The surface this antibody Fv covered on its target, a TfoX N-terminal domain-containing protein from Actinomycetes, consisted of two helices and their neighbouring loops, with charged side chains scattered among hydrophobic ones.

Target sequence: MLQSPGLKTSGAFYAFATGNDLVVKLPAARVVQLIEAGTGRPCAPRPGRPMRQWVRLTPADAELCLAYLAEAREFVTGLATR

Starting Fv: VH: QVQLQQSDAELVKPGASVKISCKASGYIYPVDYTHWAKQKPEQGLEWIGYIVDKKRGKKYNEKFKGKATLTADKSSSTAYMQLNSLTSEDSAVYFCKREDSSHWGQGTTLTVSS VL: DIQMTQSPASLSVSVGETVTITCRASENIDESLAWYQQKQGKSPQLLVYAASYLADGVPSRFSGSGSGTQYSLKINSLQSEDFGSYYCQHNYGFQRTFGGGTRLEIK

This is the structural model for those sequences.
């Protein structure tokens, strides 16, 4: 309920579903880009304290949803191989 | 960081069509939105629409349906906007903006002369 | 479509003054609002995103605020380089709508 099933790669979470939104882990610069463009919104458990590498998205269709999921999985996989 | 380069200014006759390009360079994400905006001289900015790529999606401001056609070439990281049936009302500067760029493109001035 | 009403349309002010520009959305945009500065002949430059986050490199004399349908941009201690045009833009959902703009001129 409060703990939605998450998607993992290399033992690390990279995505969650919440309501009609997709929450994904991306590089901090990418998170800022998406929020600046309005495609994403801050993922902020407390107002004014957004998470730096997580962004809330509402993709327009399933293909875009899968594309952002792939981007997040690639990012987190890269962290694991460091 | 991604830089955007738009095609050169255009001078065209009424009734013609023009195609404006927006090329991205630098680090480029495989999926990204490209938005377009119009600004007539001494006037405000109007959003035209966006395109992701040929297969995944595009949306238009209702005002620009039929006037503008958005396309993209994934292999060259270039988005295009074609403007049809040009009139003097289409004379403006047109800007592009990608999600992975912190800046809008430099703008493309279109002049439709009678 | 969501309409954006920006006011005032123009201001004539002196260096050192404090300026407030407002935007009202026709419906809740959930803080999905950006503020842009545009110098004549240049492309828009982002000042504020998500209603209140300052873009990188923007001086701290700029601040954004608001929620729901009411939003403001405040410029404290106006500097000579701050003259130009200002636009709000909602980016809620997949459409974007700019406010009508505010021309900020030196008195």
């Amino acid at each position: 309920m409060l703990q939605s099933p998450g998607l993992k790669t290399s033992g690390a979470f990279y995505a969650f579903a919440t309501g009609n939104d997709l929450v994904v882990k991306l590089p901090a610069a990418r998170v800022v880009q998406l929020i600046e463009a309005g495609t994403g919104r801050p993922c902020a458990p407390r107002p004014g304290r957004p998470m730096r590498q997580w962004v809330r998205l509402t993709p327009a269709d399933a293909e875009l949803c899968l594309a952002y999921l792939a981007e997040a999985r690639e990012f987190v996989t890269g962290l694991a191989t460091r | 960081q991604v830089q955007l380069q738009q095609s050169d200014a255009e001078l065209v006759k009424p009734g013609a069509s023009v195609k404006i390009s927006c090329k991205a360079s630098g680090y480029i994400y495989p999926v990204d939105y490209t938005h377009w905006a119009k600004q007539k001289p001494e006037q405000g900015l109007e959003w035209i629409g966006y395109i992701v790529d040929k297969k995944r999606g595009k949306k238009y401001n209702e005002k620009f349906k039929g006037k503008a056609t958005l396309t993209a070439d994934k292999s060259s990281s270039t988005a295009y906007m074609q403007l049809n049936s040009l009139t003097s009302e289409d004379s403006a500067v047109y800007f592009c903006k990608r999600e992975d760029s912190s800046h809008w493109g430099q703008g493309t001035t279109l002049t439709v002369s009678s | 479509d969501i309409q954006m009403t920006q006011s005032p349309a123009s201001l004539s002010v002196s260096v050192g003054e404090t300026v407030t520009i407002t935007c009202r959305a026709s419906e809740n945009i959930d803080e999905s609002l950006a503020w842009y500065q545009q110098k004549q002949g240049k492309s828009p430059q982002l000042l504020v995103y998500a209603a209140s986050y300052l873009a990188d490199g923007v001086p701290s004399r700029f601040s954004g605020s608001g929620s729901g349908t009411q939003y403001s941009l405040k410029i404290n201690s106006l500097q000579s380089e701050d003259f130009g045009s200002y636009y709000c833009q909602h980016n809620y959902g997949f459409q974007r709508t700019f406010g009508g703009g505010t021309r900020l001129e030196i008195k």

All structures and changes in binding described here were predicted, not measured. Antibody residues carry H: or L: for the heavy or light chain and are numbered sequentially along each; target residues have no prefix.

At the start, the heavy chain lay across Arg30 to Ala37 on the first helix and Glu63 to Tyr68 on the second. The light chain covered the end of the first helix and the loop beyond. This design was the first parent.

Step 1, L:Tyr49→Phe + L:Arg96→Pro, greatly reduced predicted binding. In the parent, L:Tyr49 rested against Ile35 and Glu36, while L:Arg96 hydrogen-bonded to the Ala37 backbone. Proline cannot donate that bond, a plausible cause, but the variant could not be placed reliably on the target.

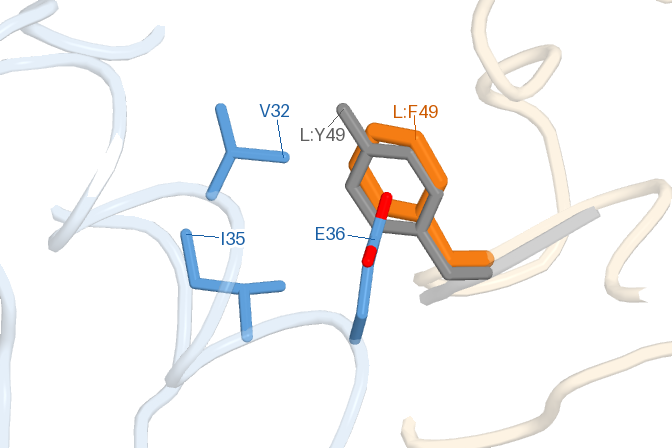
L:Tyr49→Phe laid onto the parent's pose near Val32, Ile35 and Glu36, with the old side chain gray, the new one orange and target residues blue. Here and below, any dashes link polar atoms that lie close in one sampled model; some don't hold up in repeat predictions, and the text doesn't count them.

Step 2 tried H:Glu99→Ile + L:Ala50→Ile, and predicted binding was reduced. H:Glu99 had touched Leu34 and Ala37 and hydrogen-bonded to Thr39 and Tyr68; isoleucine held only Thr39, through packing and a backbone bond. L:Ile50 reached Arg41 as well as Pro42, apparently too little to compensate.

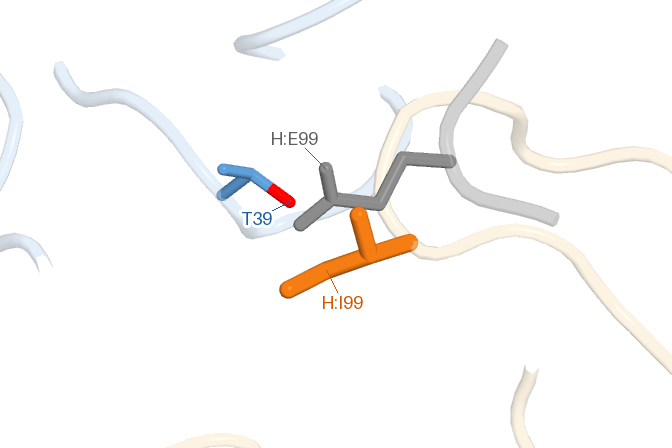
H:Glu99→Ile beside Thr39, with the parent laid onto the new pose.

With H:Tyr29→Leu + L:Tyr53→His, step 3 reduced predicted binding. H:Tyr29 had leaned on Arg30, and L:Tyr53 on Pro42 and Pro50; neither replacement kept a steady contact. Broad aromatic rings stack well on arginine and proline, which the smaller side chains may have struggled to reach.

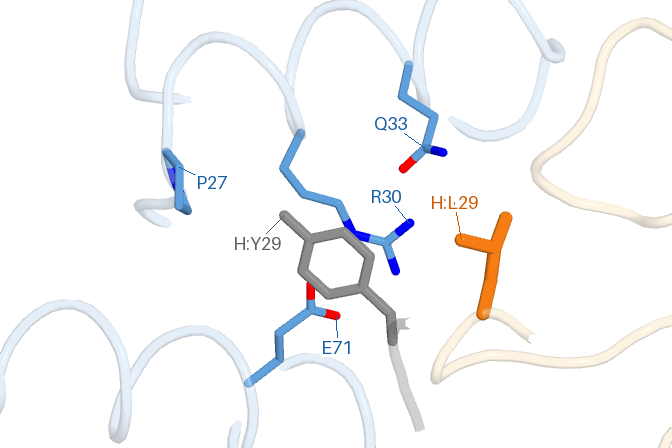
H:Tyr29→Leu with Pro27, Arg30, Gln33 and Glu71.

In step 4, H:Tyr33→Glu + H:Glu99→Thr improved predicted binding, making this the new parent. H:Tyr33 had lain against Thr39 and Tyr68, whereas glutamate only grazed Ala37 and Thr39. H:Thr99 gave up the bonds to Thr39 and Tyr68 and nestled against Gln33, Leu34 and Ala37. Elsewhere, Glu36 gained a salt bridge from H:Lys97 and a hydrogen bond from L:Tyr36. Perhaps the smaller side chains let the first helix settle better between the chains.

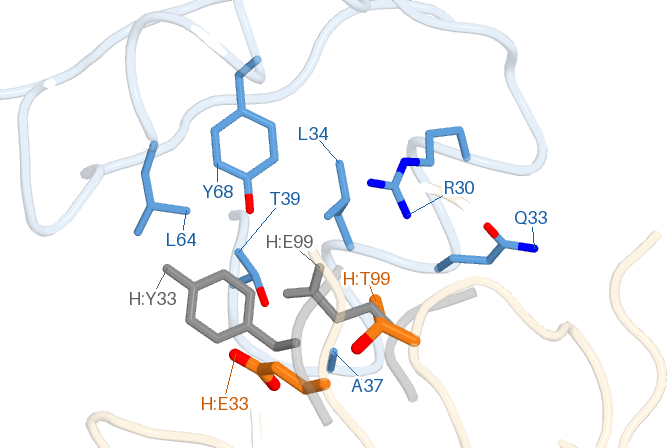
H:Tyr33→Glu + H:Glu99→Thr among Gln33, Leu34, Ala37, Thr39 and Tyr68.

Step 5 introduced L:Asn91→Tyr + L:Arg96→Ser, which sharply reduced predicted binding. The original pair had hydrogen-bonded to the backbone of Ile35, Glu36 and Ala37. A helix end exposes carbonyl oxygens, and bulky tyrosine and short serine may have been unable to meet them, although no trustworthy pose emerged to confirm this.

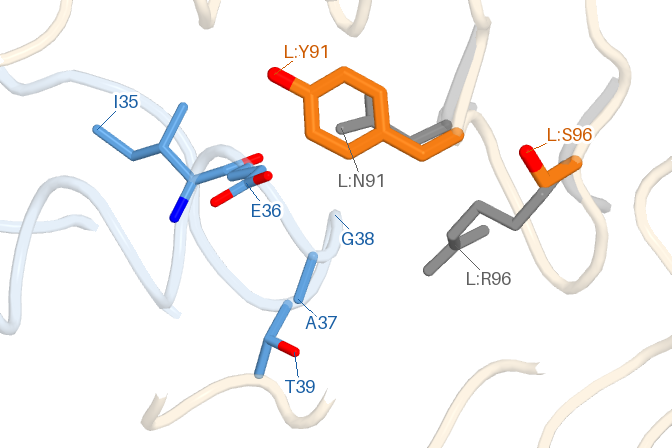
L:Asn91→Tyr + L:Arg96→Ser laid onto the parent's pose, beside Ile35 through Thr39.

After H:Tyr29→Phe + H:Asp100→Phe in step 6, predicted binding was greatly reduced. The parent's H:Tyr29 contacted Arg30 and Glu71, and H:Asp100 made a backbone hydrogen bond with Gln33. Stripping polar groups beside this polar patch may have hurt, but the variant's placement was too uncertain to tell.

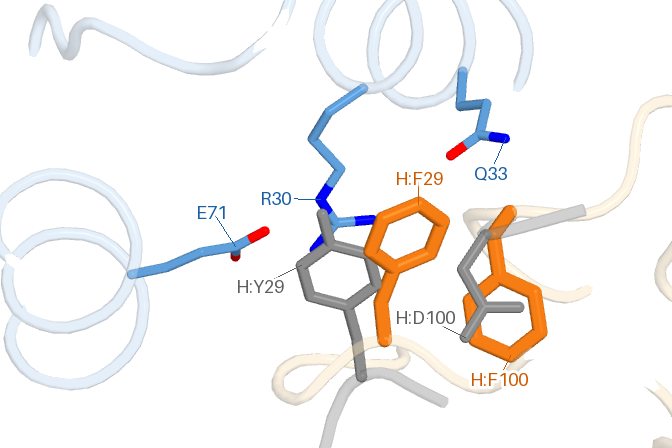
H:Tyr29→Phe + H:Asp100→Phe near Arg30, Gln33 and Glu71.

Step 7, H:Val31→Arg + H:Thr99→Ser, left predicted binding much reduced. H:Val31 had brushed Arg30 and Leu64, while arginine merely skimmed Ala67. Serine, lacking threonine's methyl group, turned firm packing on the first helix into faint contacts. That loosening, or a positive charge near Arg30, could have been responsible.

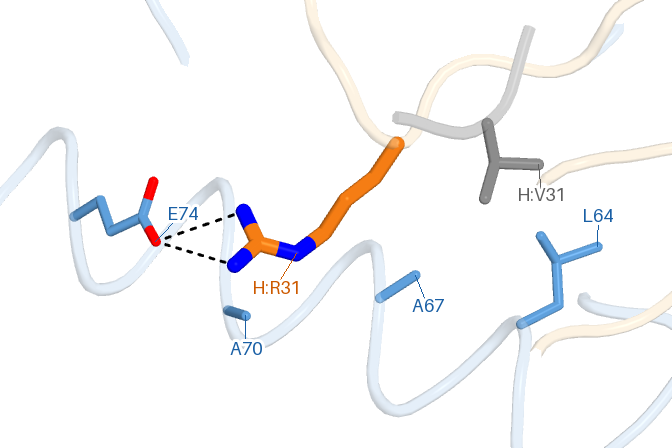
H:Val31→Arg with Leu64, Ala67, Ala70 and Glu74.

Step 8 paired H:Thr99→Lys + H:Asp100→Ser and strongly reduced predicted binding. Both parent residues had engaged Gln33, with threonine also against Leu34 and Ala37. The variant had no dependable pose, so it is only a guess that the long lysine crowded this spot.

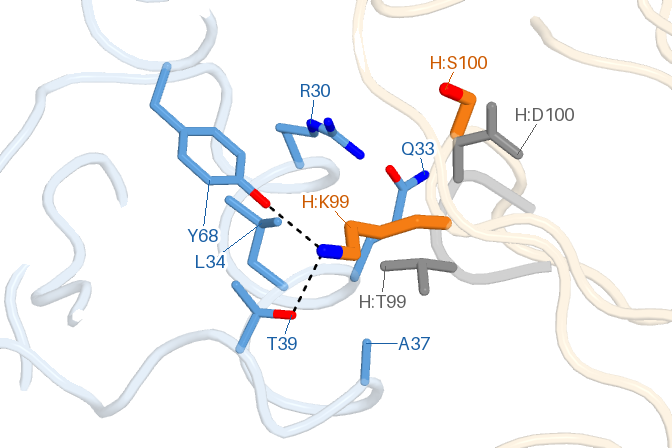
H:Thr99→Lys + H:Asp100→Ser among Arg30, Gln33, Leu34, Ala37, Thr39 and Tyr68.

H:Gly57→Tyr + L:Ser32→Gln, in step 9, improved predicted binding and was carried forward. Neither old residue had a steady contact. The longer L:Gln32 reached Arg41, while H:Tyr57 stayed clear of the target. H:Thr99 lost its packing, but H:Pro30 met Glu71, H:His35 met Ala37 and H:Lys55 formed a salt bridge with Asp61, so the benefit may have been partly indirect.

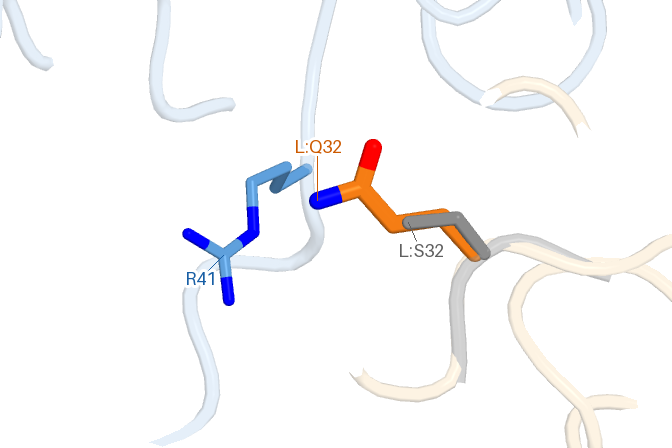
L:Ser32→Gln next to Arg41.

Step 10 brought H:Lys55→Asn + H:Asp100→Ser, and predicted binding improved, giving the next parent. H:Asn55 abandoned lysine's salt bridges to Asp61 and Glu63. H:Ser100, like the aspartate, only brushed Arg30 and Gln33, and H:Tyr57 now rested on Ala60. These contacts do not readily explain the gain. Serine's acceptance here does cast suspicion on the lysine in step 8, though the parents differed.

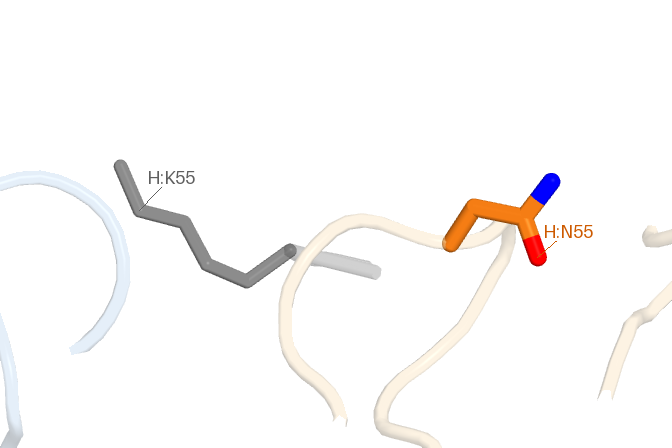
H:Lys55→Asn with the parent laid onto the new pose and no target residue close enough to draw.

In step 11, H:Tyr57→Thr + L:Ala50→Phe left predicted binding essentially unchanged, and the parent stayed. H:Thr57 traded packing on Ala60 for a hydrogen bond to Asp61, and L:Phe50 added Arg41 to the existing Pro42 contact. Losses elsewhere, including the salt bridge between H:Lys97 and Glu36, may have cancelled the gains.

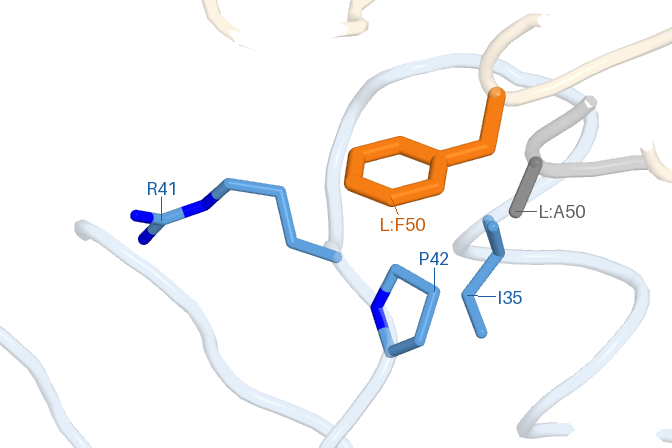
L:Ala50→Phe with Ile35, Arg41 and Pro42.

Step 12 tested H:Val31→Asp + H:Val52→Leu; predicted binding was reduced. By now H:Val31 made a backbone hydrogen bond to Arg30 and sat against Leu64, Ala67 and Tyr68. Aspartate kept only Ala67, as might be expected of a charge on a hydrophobic patch. H:Leu52 firmed up a marginal contact with Leu64, but the pose shifted and the Glu36 salt bridge disappeared.

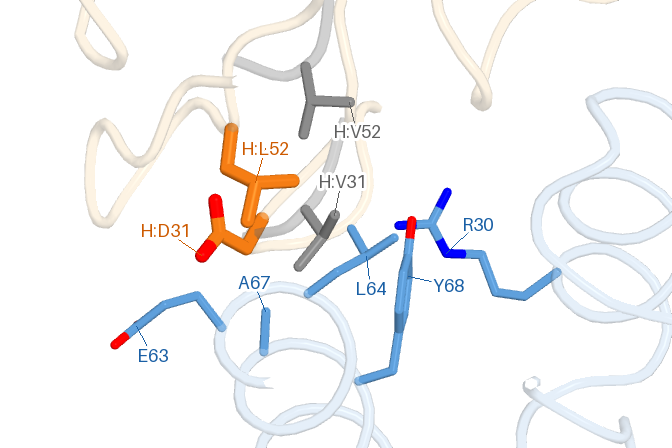
H:Val31→Asp + H:Val52→Leu near Arg30, Glu63, Leu64, Ala67 and Tyr68.

With H:His35→Leu + L:Arg96→Lys in step 13, predicted binding was about unchanged, so neither was kept. Leucine lost histidine's contact with Ala37. Lysine no longer pressed on Gly38 but preserved the bond to the Ala37 backbone, suggesting that another long, positive donor could serve here.

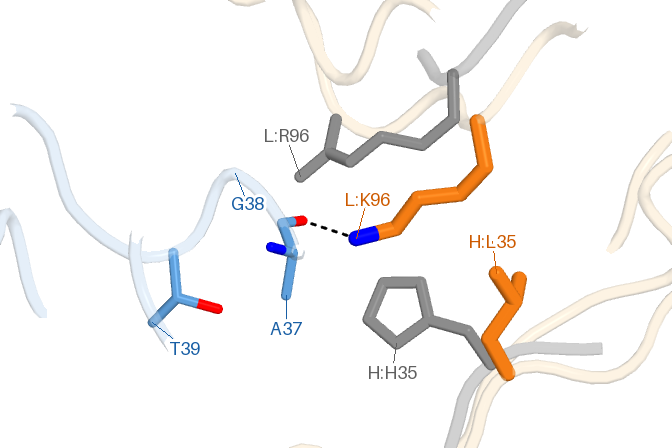
H:His35→Leu + L:Arg96→Lys beside Ala37, Gly38 and Thr39.

Step 14, H:Tyr29→Thr + L:Tyr49→Pro, reduced predicted binding. Threonine hydrogen-bonded to Arg30 but lacked tyrosine's contact with Glu71. L:Pro49 touched Ile35 and Glu36 where tyrosine had covered Val32 and Ile35. The pose moved, and new polar contacts seemingly failed to repay lost packing on Ala37, Ala60 and Leu64.

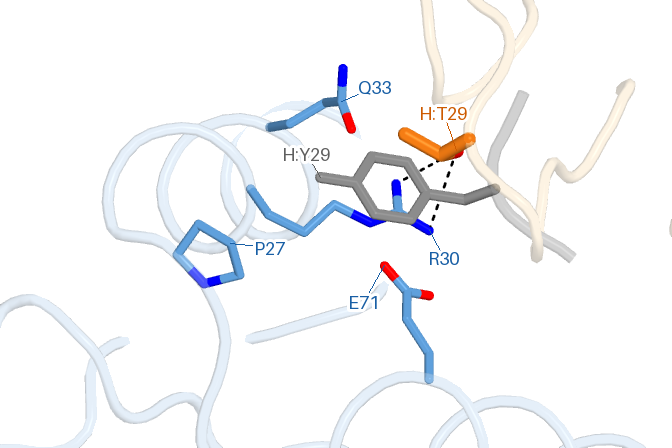
H:Tyr29→Thr with Pro27, Arg30, Gln33 and Glu71.

Step 15 combined H:Val31→Ile + H:Glu33→Tyr, greatly reducing predicted binding. Isoleucine retained valine's contacts. H:Glu33, however, had been packed against Thr39 and hydrogen-bonded to it, whereas tyrosine only grazed Thr39 and Tyr68. Together with step 4, this pointed toward glutamate at that position, though neither step isolated it.

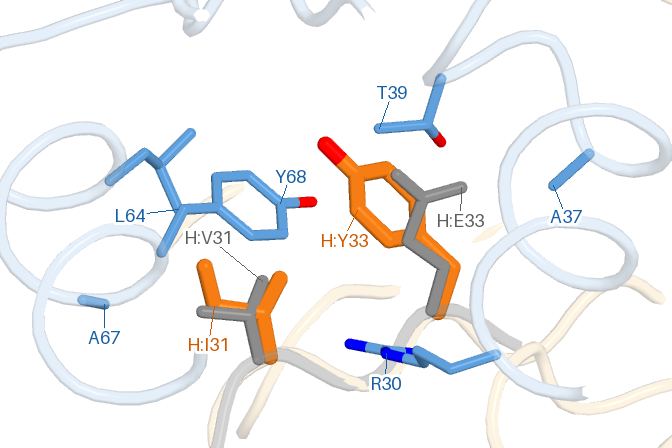
H:Val31→Ile + H:Glu33→Tyr among Arg30, Ala37, Thr39, Leu64, Ala67 and Tyr68.

The best design was the one from step 10, with predicted binding greatly improved over the start and a confidently modelled interface. Its mutations were H:Tyr33→Glu + H:Lys55→Asn + H:Gly57→Tyr + H:Glu99→Thr + H:Asp100→Ser + L:Ser32→Gln.

Final Fv: VH: QVQLQQSDAELVKPGASVKISCKASGYIYPVDETHWAKQKPEQGLEWIGYIVDKNRYKKYNEKFKGKATLTADKSSSTAYMQLNSLTSEDSAVYFCKRTSSSHWGQGTTLTVSS VL: DIQMTQSPASLSVSVGETVTITCRASENIDEQLAWYQQKQGKSPQLLVYAASYLADGVPSRFSGSGSGTQYSLKINSLQSEDFGSYYCQHNYGFQRTFGGGTRLEIK

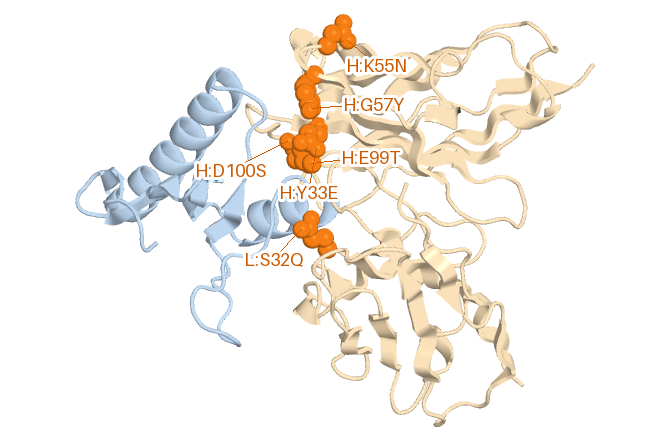
The final complex, with the target pale blue, the binder pale orange and side chains that differ from the start as orange spheres.

Because mutations came in pairs, the preferences of single positions are inferences. The predictions favored hydrogen-bond donors around the end of the first helix: L:Asn91 and arginine or lysine at L:96 for the backbone, with H:Lys97 and L:Tyr36 holding Glu36. In the centre they favored compact, hydrophobic H:Val31 against Leu64, Ala67 and Tyr68, glutamate at H:33 for Thr39, and threonine at H:99. Around the edge, the best design kept tyrosines at H:29, L:49 and L:53, reached Arg41 with L:Gln32 and paired H:Arg56 with Glu63.

Predicted binding was reduced in variants that replaced those tyrosines, put a charge at H:31, added aromatic bulk at H:33, H:100 or L:91, or exchanged H:Thr99 for serine or lysine. The predictions likewise argued against proline or serine at L:96, where a long donor appeared necessary to reach the Ala37 backbone.